A nanobody against the sulfur reduction protein DsrE

The starting design was a 117-residue nanobody, modelled against the sulfur reduction protein DsrE from an unclassified Elusimicrobiota organism. All structures and binding effects here were computed, and experiments might show something different.

Target sequence, possibly one domain of the protein: MENKEKIVYVLTNGKNNPEKAIIPFVLANGAMAMDIEVSIILQSEAVLLAKKGYAEDIKHEGFDPLKKLMDTYLSAGNKLYLCGPCVKARKMENDIIDGAVIVGAAKVAQEALSAKAVFTY

Starting nanobody: QVQLQESGGGLVQAGGSLRLSCAASGSTSSIVKYGWYRQAPGKQRELVAVIVGDRTRYADSVKGRFTISRDNAKNTVYLQMDSLRPEDTAVYYCNAWAVTIHVYMYWGQGTQVTVSS

Folding the sequences together gives this model.
Amino acid sequence: MENKEKIVYVLTNGKNNPEKAIIPFVLANGAMAMDIEVSIILQSEAVLLAKKGYAEDIKHEGFDPLKKLMDTYLSAGNKLYLCGPCVKARKMENDIIDGAVIVGAAKVAQEALSAKAVFTY
Amino acid sequence: QVQLQESGGGLVQAGGSLRLSCAASGSTSSIVKYGWYRQAPGKQRELVAVIVGDRTRYADSVKGRFTISRDNAKNTVYLQMDSLRPEDTAVYYCNAWAVTIHVYMYWGQGTQVTVSS
């Protein structure tokens, strides 16, 4: 599927900014509905979104709850890529949800170069 | 709301053919994408085929053997499976994406396909 367009979303916020945590998942779901490939990279505070239990209560008026949007993203076979140093600094290596993969800067660069667009939140 | 109901599964000999159907009901005018997925015991669910408008896309393992199609008048999507192999044995799921001001995704209940040698 070499002609399938890809969008990358880099998230840096969690509960500290619920809208910025939620919006990229809304956009990823919309892209998936249009059969566009998506990849989500979590950095800084956003790595906590992949910590077991953390995302369960993240919501904002006017949007679907984050957990629903994340479950849809993951159930489609997509991965969440987690900044390795960010995970280690928060001592959460053994407390991440299924479908999350700890990665380094090389993978982030590869994902970005493979995308037609990269958005940061 | 959309409901998806698969049918057409069953037991078939290797080399045989089978046609799966997925009937969509409810608010079907908002559906933009249909897909077929499958899950074998002990394995993760995997994409088999998708149809968006007139475009189709297939997993490499089924290209040339399986064909996805749709009948808009009947709100039904089909998976024609030819040259079946034992490794095609799985529960096959219909999937649909609907877009209004929100994005919704729906799964069917699944239909068993068993390919014997």
């Amino acid at each position: 599927m070499e002609n399938k367009e890809k969008i990358v979303y880099v998230l840096t916020n969690g509960k500290n900014n619920p809208e910025k945590a939620i919006i990229p998942f809304v956009l990823a779901n919309g892209a998936m509905a249009m059969d566009i490939e998506v990849s989500i990279i979590l950095q800084s505070e956003a790595v906590l979104l992949a910590k077991k239990g953390y995302a369960e209560d993240i919501k904002h008026e006017g949007f679907d709850p984050l957990k629903k949007l994340m479950d849809t993203y993951l159930s489609a076979g997509n991965k969440l890529y987690l900044c390795g140093p960010c995970v280690k600094a928060r001592k959460m290596e053994n407390d991440i949800i299924d479908g999350a993969v700890i990665v380094g800067a090389a993978k982030v660069a590869q994902e970005a170069l493979s995308a037609k667009a990269v958005f940061t939140y | 709301q959309v409901q998806l109901q698969e049918s057409g599964g069953g037991l078939v000999q290797a080399g045989g053919s089978l046609r799966l159907s997925c009937a969509a009901s409810g608010s079907t005018s908002s559906i933009v994408k249909y897909g077929w997925y499958r899950q074998a015991p002990g394995k993760q669910r995997e994409l088999v085929a998708v149809i968006v408008g007139d475009r189709t896309r297939y997993a490499d393992s089924v290209k040339g053997r399986f064909t996805i199609s749709r009948d808009n008048a009947k709100n039904t999507v089909y998976l024609q499976m030819d040259s079946l192999r034992p490794e095609d044995t799985a529960v096959y799921y219909c999937n649909a994406w609907a877009v209004t001001i929100h994005v919704y995704m729906y799964w069917g209940q699944g239909t068993q396909v068993t390919v014997s040698s």

Residues are numbered sequentially along each chain, with no antibody scheme. The binder's CDR3 lay across a helical surface of the target, with Trp97 against Asn29, Met32, Ala33 and Thr72, Val103 against Asn29, and Met105 against Thr72. In CDR1, Val32 rested on target Ala33, while Lys33 hydrogen-bonded to the backbone of target Met32 and formed a salt bridge with Asp35, in a target loop. CDR2 also met Asp35, through Val52 and a salt bridge from Arg57, which lay near the target's Met1 and positively charged Lys4 as well. Every edit below was made in the binder.

With threonine in place of Val52 and aspartate in place of Arg57, the first candidate was predicted to bind on par with the running best, still the starting design. Thr52 stayed against target Asp35. Asp57 gave up the salt bridge, but it removed the like-charge pairing with Lys4 and hydrogen-bonded to the backbone of Glu2, so losses and gains may have cancelled. Neither edit was kept.

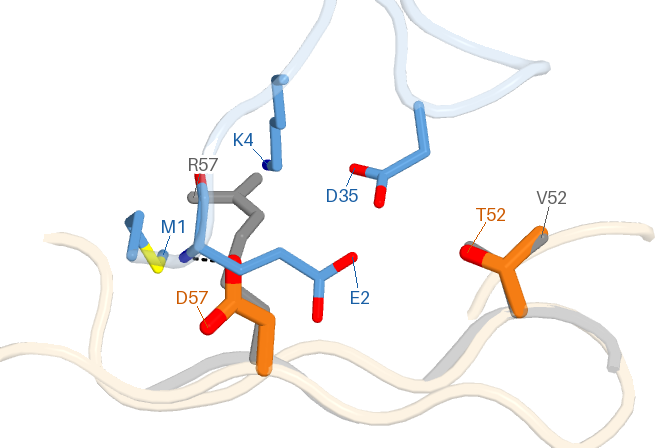
Aspartate in place of Arg57 and threonine in place of Val52 near target Met1, Glu2, Lys4 and Asp35, with old side chains gray, new ones orange and target residues blue. Each close-up shows one of several predicted models, with close polar atoms joined by dashes; a bond that most other predictions lack is treated as absent in the text.

Leucine in place of Val103, together with histidine in place of Tyr104, was a predicted setback. Leu103 reached target Gly30 as well as Asn29, and His104 only grazed Lys68, as the tyrosine had. Binder His102 gained contact with target Asp64, while Val52 lost Asp35. These shifts did not clearly explain the decline, and the pair was dropped.

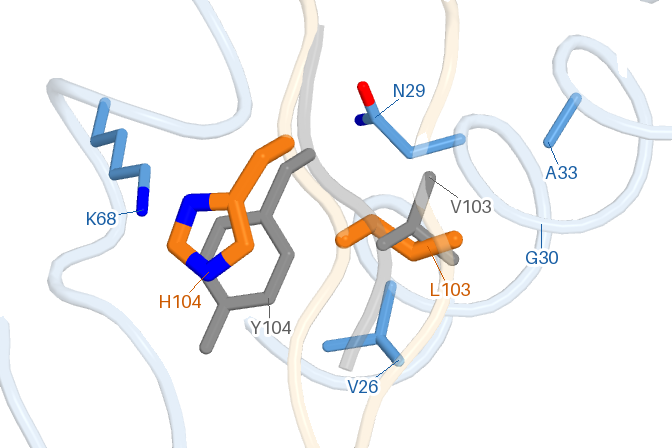
Leucine in place of Val103 and histidine in place of Tyr104, with target Asn29, Gly30 and Lys68.

After isoleucine in place of Arg57 and phenylalanine in place of Trp97, computed binding deteriorated. Ile57 touched target Glu2 but could form no salt bridge with Asp35. The smaller ring of Phe97 still covered Met32 and Ala33 but lost Asn29 and Thr72. Either loss could have mattered, and both edits were discarded.

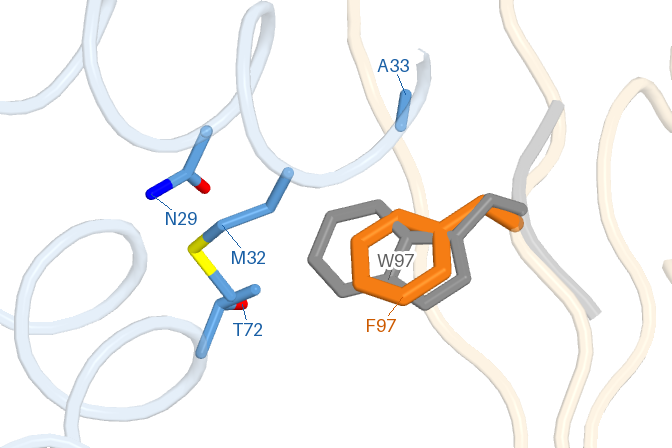
Phenylalanine in place of Trp97, with target Asn29, Met32, Ala33 and Thr72.

Arginine in place of Lys33 and phenylalanine in place of Val50 gave a far poorer predicted binder than the running best. Lys33 had held target Met32 and Asp35, and Val50 had just brushed Asp35. The candidate could not be placed reliably on the target and was set aside. Arginine preserved the charge, so added bulk near Asp35, from either edit, was a plausible cause.

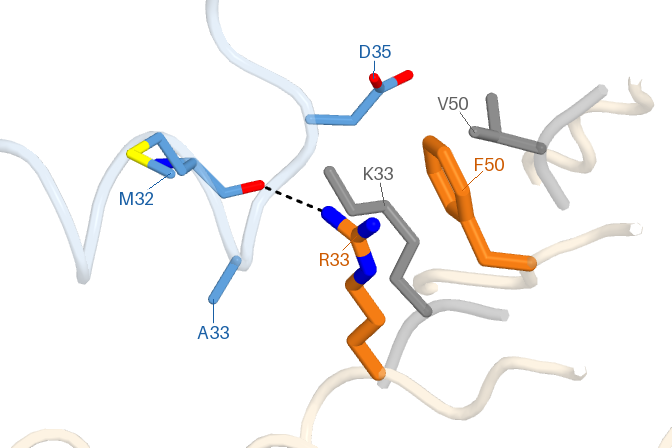
Arginine in place of Lys33 and phenylalanine in place of Val50, with target Met32, Ala33 and Asp35.

Glycine in place of Ser30 was likely a wash in the model. Neither residue at this CDR1 position made lasting contact with the target, which probably left little to gain or lose. Elsewhere, binder Val32 picked up target Met34 and Arg57 let go of Met1. The serine stayed.

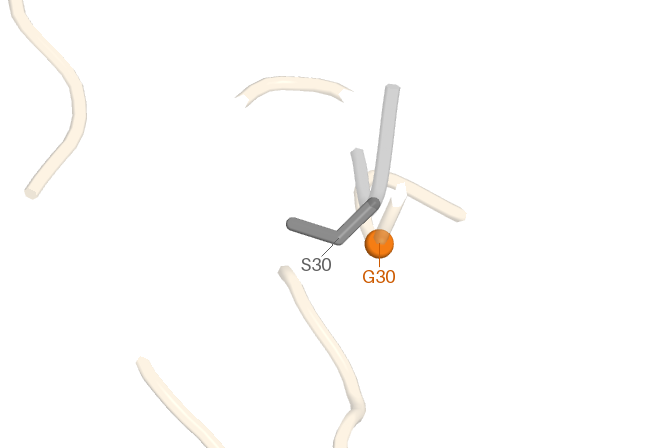
Glycine in place of Ser30, with no target residue close enough to draw.

With tyrosine in place of Val32 and tryptophan in place of Lys33, predicted binding fell sharply. The original residues had engaged target Met32, Ala33 and Asp35, whereas the candidate had no dependable bound position. Tryptophan could not reproduce the salt bridge, and the large rings may also have crowded the surface. Neither edit went forward.

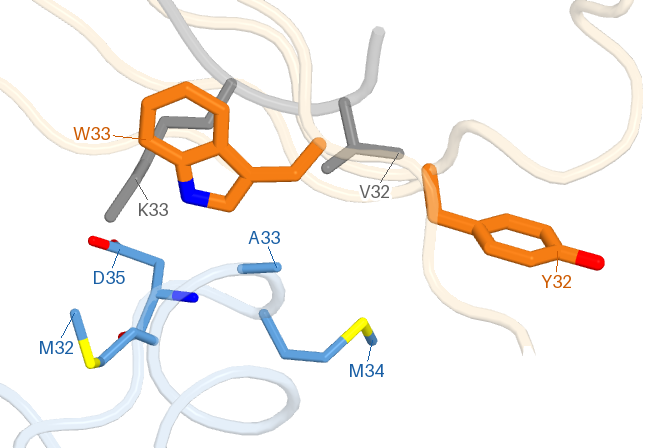
Tyrosine in place of Val32 and tryptophan in place of Lys33, with target Met32, Ala33, Met34 and Asp35.

Isoleucine in place of Val103 and phenylalanine in place of Tyr104 produced a candidate expected to bind about as well as the running best, which stood. Ile103 added target Gly30 to Asn29, and Phe104 remained at the fringe of Lys68. Both edits were conservative: isoleucine branches next to the backbone as valine does, and phenylalanine retains tyrosine's ring.

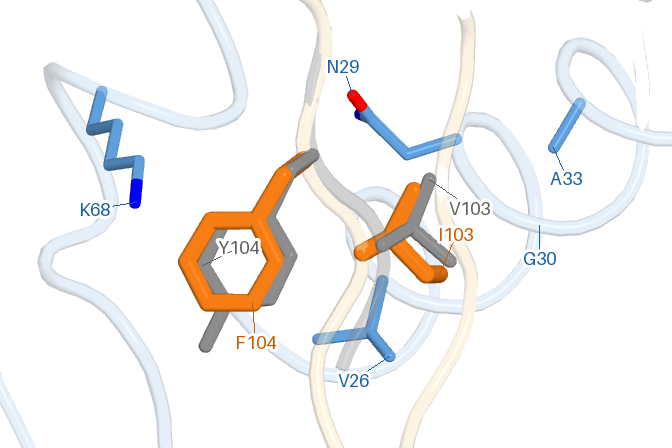
Isoleucine in place of Val103 and phenylalanine in place of Tyr104, with target Asn29, Gly30 and Lys68.

Alanine in place of Val99, with isoleucine in place of Val103, was a predicted wash. Ala99 lost a faint touch on target Ala33, while Ile103 spread over Asn29, Gly30 and Ala33. Binder Val32 and Val52 also reached target Met34. The wider contact brought no evident benefit, and the edits were left behind.

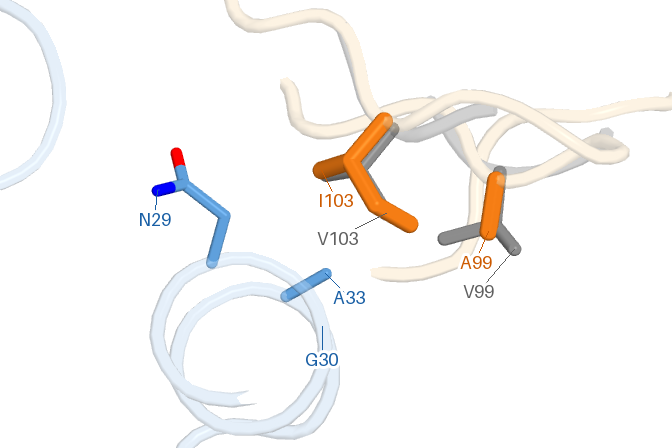
Alanine in place of Val99 and isoleucine in place of Val103, with target Asn29, Gly30 and Ala33.

After threonine in place of Tyr104, modelled binding improved. Thr104 was as marginal to target Lys68 as the tyrosine had been, but binder His102 gained contact with target Asp64, and Met105 with Ser75. The effect therefore seemed indirect, perhaps because a smaller side chain let CDR3 settle differently. This candidate became the running best.

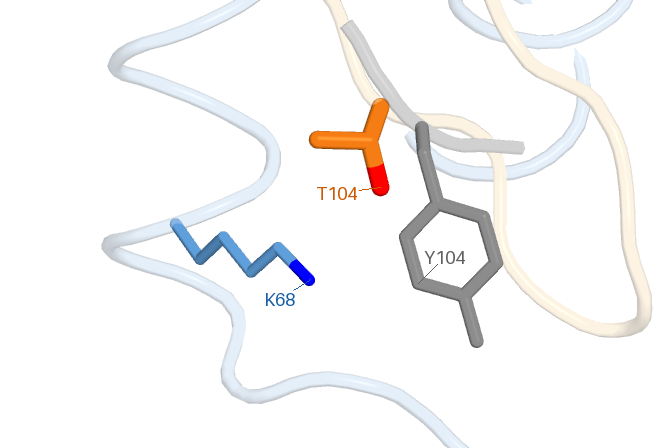
Threonine in place of Tyr104, with target Lys68.

Methionine in place of Val50 made a poorer predicted binder than the running best. Valine had scarcely reached target Asp35, whereas methionine lay against it. A longer nonpolar side chain may have intruded on a charged group already paired with binder Lys33 and Arg57, a reading consistent with the phenylalanine tried here. Valine was retained.

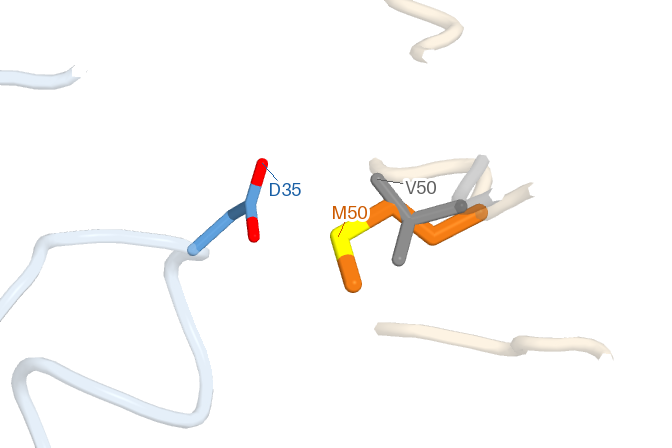
Methionine in place of Val50, with target Asp35.

Tyrosine in place of Arg57 was a setback in the predictions and was dropped. The ring contacted target Glu2, Lys4 and Asp35, but the salt bridge was gone. Isoleucine had lost it too, and so had aspartate, whose candidate held level while gaining a backbone hydrogen bond. This position therefore seemed to need a specific polar interaction beyond simple contact.

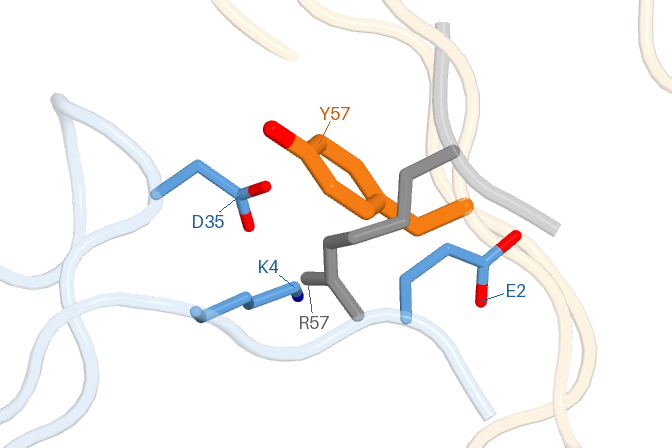
Tyrosine in place of Arg57, with target Glu2, Lys4 and Asp35.

With isoleucine in place of Trp97 and serine in place of Met105, computed binding deteriorated greatly. In the running best, Trp97 covered target Met32, Ala33 and Thr72, and Met105 covered Thr72, Ser75 and Ala76. The candidate's placement was uncertain, probably because shrinking both removed much of the nonpolar surface facing the helices. It was not carried forward.

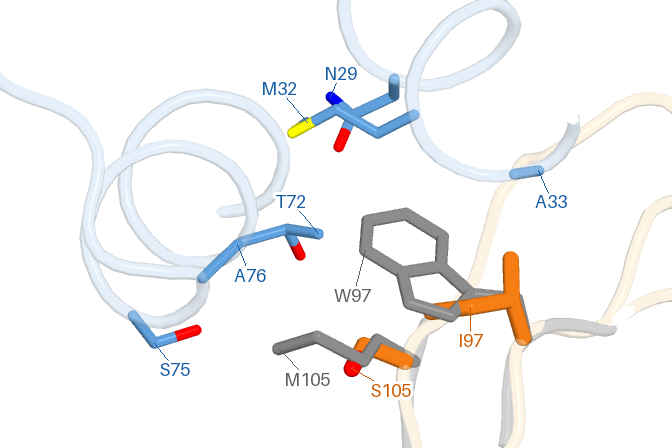
Isoleucine in place of Trp97 and serine in place of Met105, overlaid on the earlier design's pose, with target Asn29, Met32, Ala33, Thr72, Ser75 and Ala76.

Isoleucine in place of Val32 and proline in place of Val103 gave a candidate expected to bind less well than the running best. Ile32 kept target Ala33 and Pro103 added Gly30 to Asn29, but binder His102 lost a hydrogen bond it had been making to target Asp64. Proline's constrained backbone might have disturbed its neighbor, though neither edit was tested alone. Both were discarded.

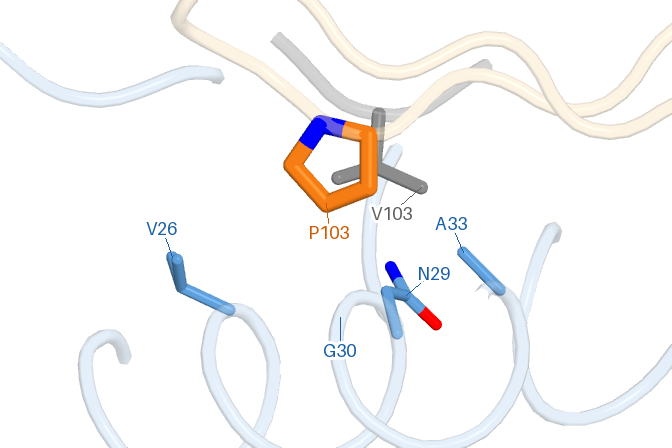
Proline in place of Val103, with target Asn29, Gly30 and Ala33.

Tyrosine in place of Val103 was, on its own, a large predicted setback. Valine had sat against target Asn29, but with tyrosine no trustworthy bound arrangement emerged. Since isoleucine had been tolerated, the space against this helix apparently allowed a little growth but not an aromatic ring. Val103 remained.

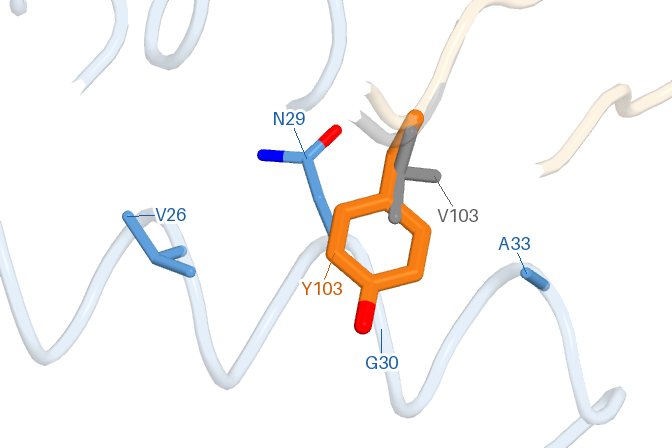
Tyrosine in place of Val103, with target Val26, Asn29, Gly30 and Ala33.

After glycine in place of Thr100 and tyrosine in place of His102, predicted binding improved. Position 100 stayed clear of the target. Tyr102 lacked histidine's hydrogen bond to target Asp64 but lay against both Phe63 and Asp64, while binder Met105 lost Ser75. The larger ring may have suited the loop's aromatic Phe63, and glycine may have eased the CDR3 turn. Both edits entered the running best.

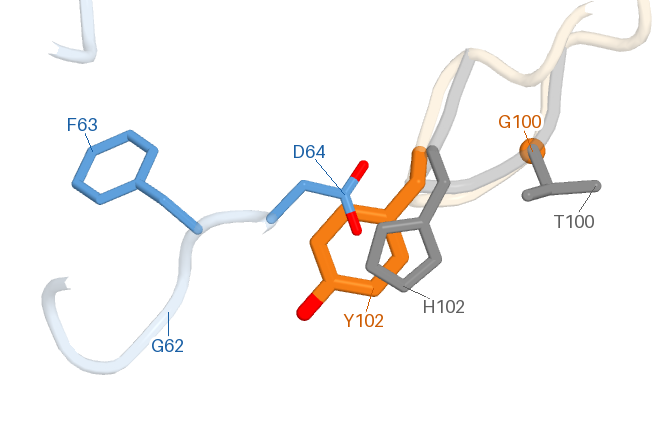
Glycine in place of Thr100 and tyrosine in place of His102, with target Gly62, Phe63 and Asp64.

Alanine in place of Val52 and tyrosine in place of Ile101 yielded a better predicted binder than the running best, and this candidate took over. Ala52 largely withdrew from target Asp35, Tyr101 skimmed Gly62 where isoleucine had made no stable contact, and the binder's framework Lys63 reached target Glu2. Less crowding around Asp35 was one possible reason, but the two edits' effects could not be separated.

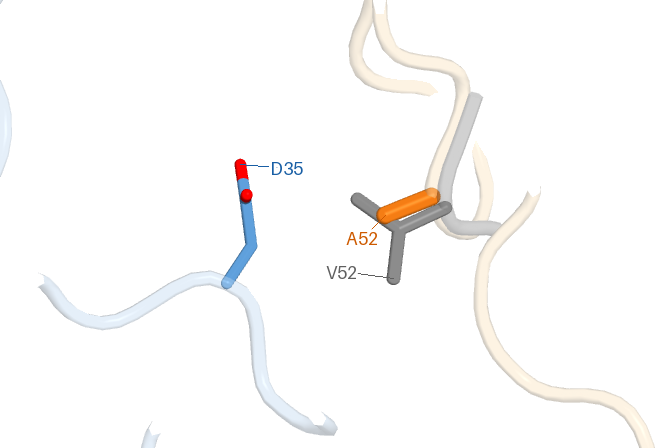
Alanine in place of Val52, with target Asp35.

Glutamate in place of Tyr58, with alanine in place of Val99, was a modelled setback and was not kept. Position 58 lost its backbone hydrogen bond to target Glu2, and binder Lys63 lost Glu2 too. Ala99 still grazed target Ala33, and Tyr102 gained a hydrogen bond to the backbone of target Gly62. Since Ala99 had appeared in a neutral candidate, repulsion between Glu58 and Glu2 was the likelier, though unproven, explanation.

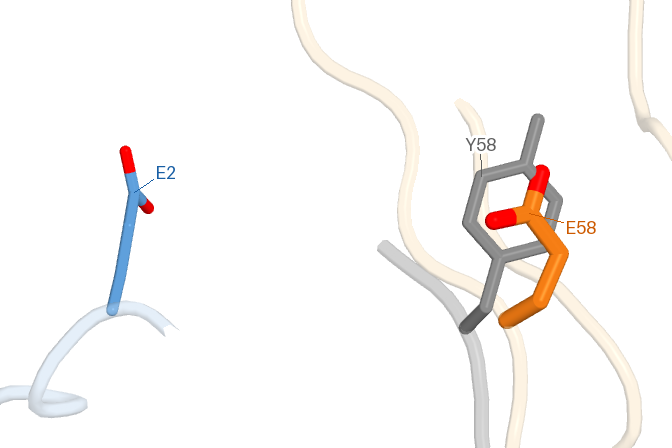
Glutamate in place of Tyr58, with target Glu2.

With methionine in place of Val32 and phenylalanine in place of Val99, expected binding worsened markedly. Met32 of the binder shifted from target Ala33 to Met34, and Phe99 lost valine's light touch on Ala33, although Trp97 gained target Ala76. The larger side chains may have fitted poorly around Ala33, but the contacts did not account for so large a drop. Both edits were left out.

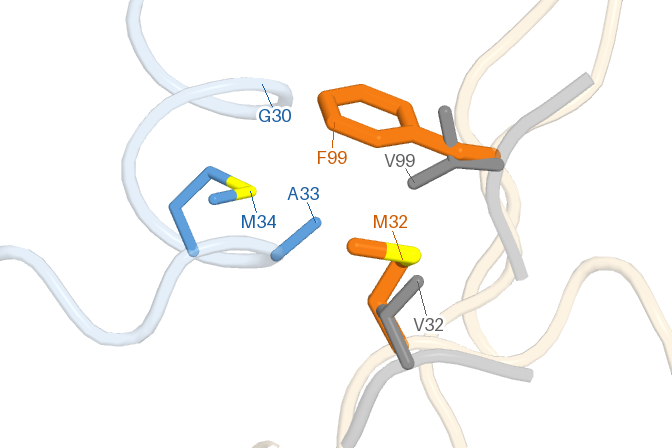
Methionine in place of Val32 and phenylalanine in place of Val99, with target Gly30, Ala33 and Met34.

The best design overall carried Ala52, Gly100, Tyr101, Tyr102 and Thr104, and was predicted to bind far better than the start. Its confidently modelled interface kept the central contacts and included a further salt bridge, from binder Arg55 to target Asp35.

Final nanobody: QVQLQESGGGLVQAGGSLRLSCAASGSTSSIVKYGWYRQAPGKQRELVAVIAGDRTRYADSVKGRFTISRDNAKNTVYLQMDSLRPEDTAVYYCNAWAVGYYVTMYWGQGTQVTVSS

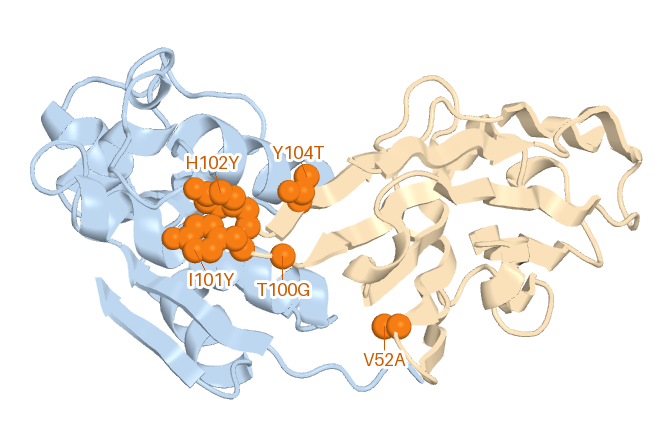
The whole final complex, with the target pale blue, the binder pale orange and side chains that differ from the start as orange spheres.

For this target, the predictions favored positive binder residues around its Asp35, namely Lys33, Arg55 and Arg57, with small side chains nearby at 50 and 52. Against the target's helices they favored a broad tryptophan at 97, methionine at 105, and compact branched residues at 32 and 103. Binder Tyr102 served the target's Phe63 and Asp64, Tyr58 and Lys63 met its Glu2, and threonine was preferred to a ring at 104. The changes to avoid were added bulk at binder positions 32, 33 and 50, an aromatic ring at 103, shrinking 97 and 105 together, an uncharged replacement for Arg57, and probably an acid at 58. Several of these cautions rested on paired edits, and additional contact alone was no reliable guide to better predicted binding.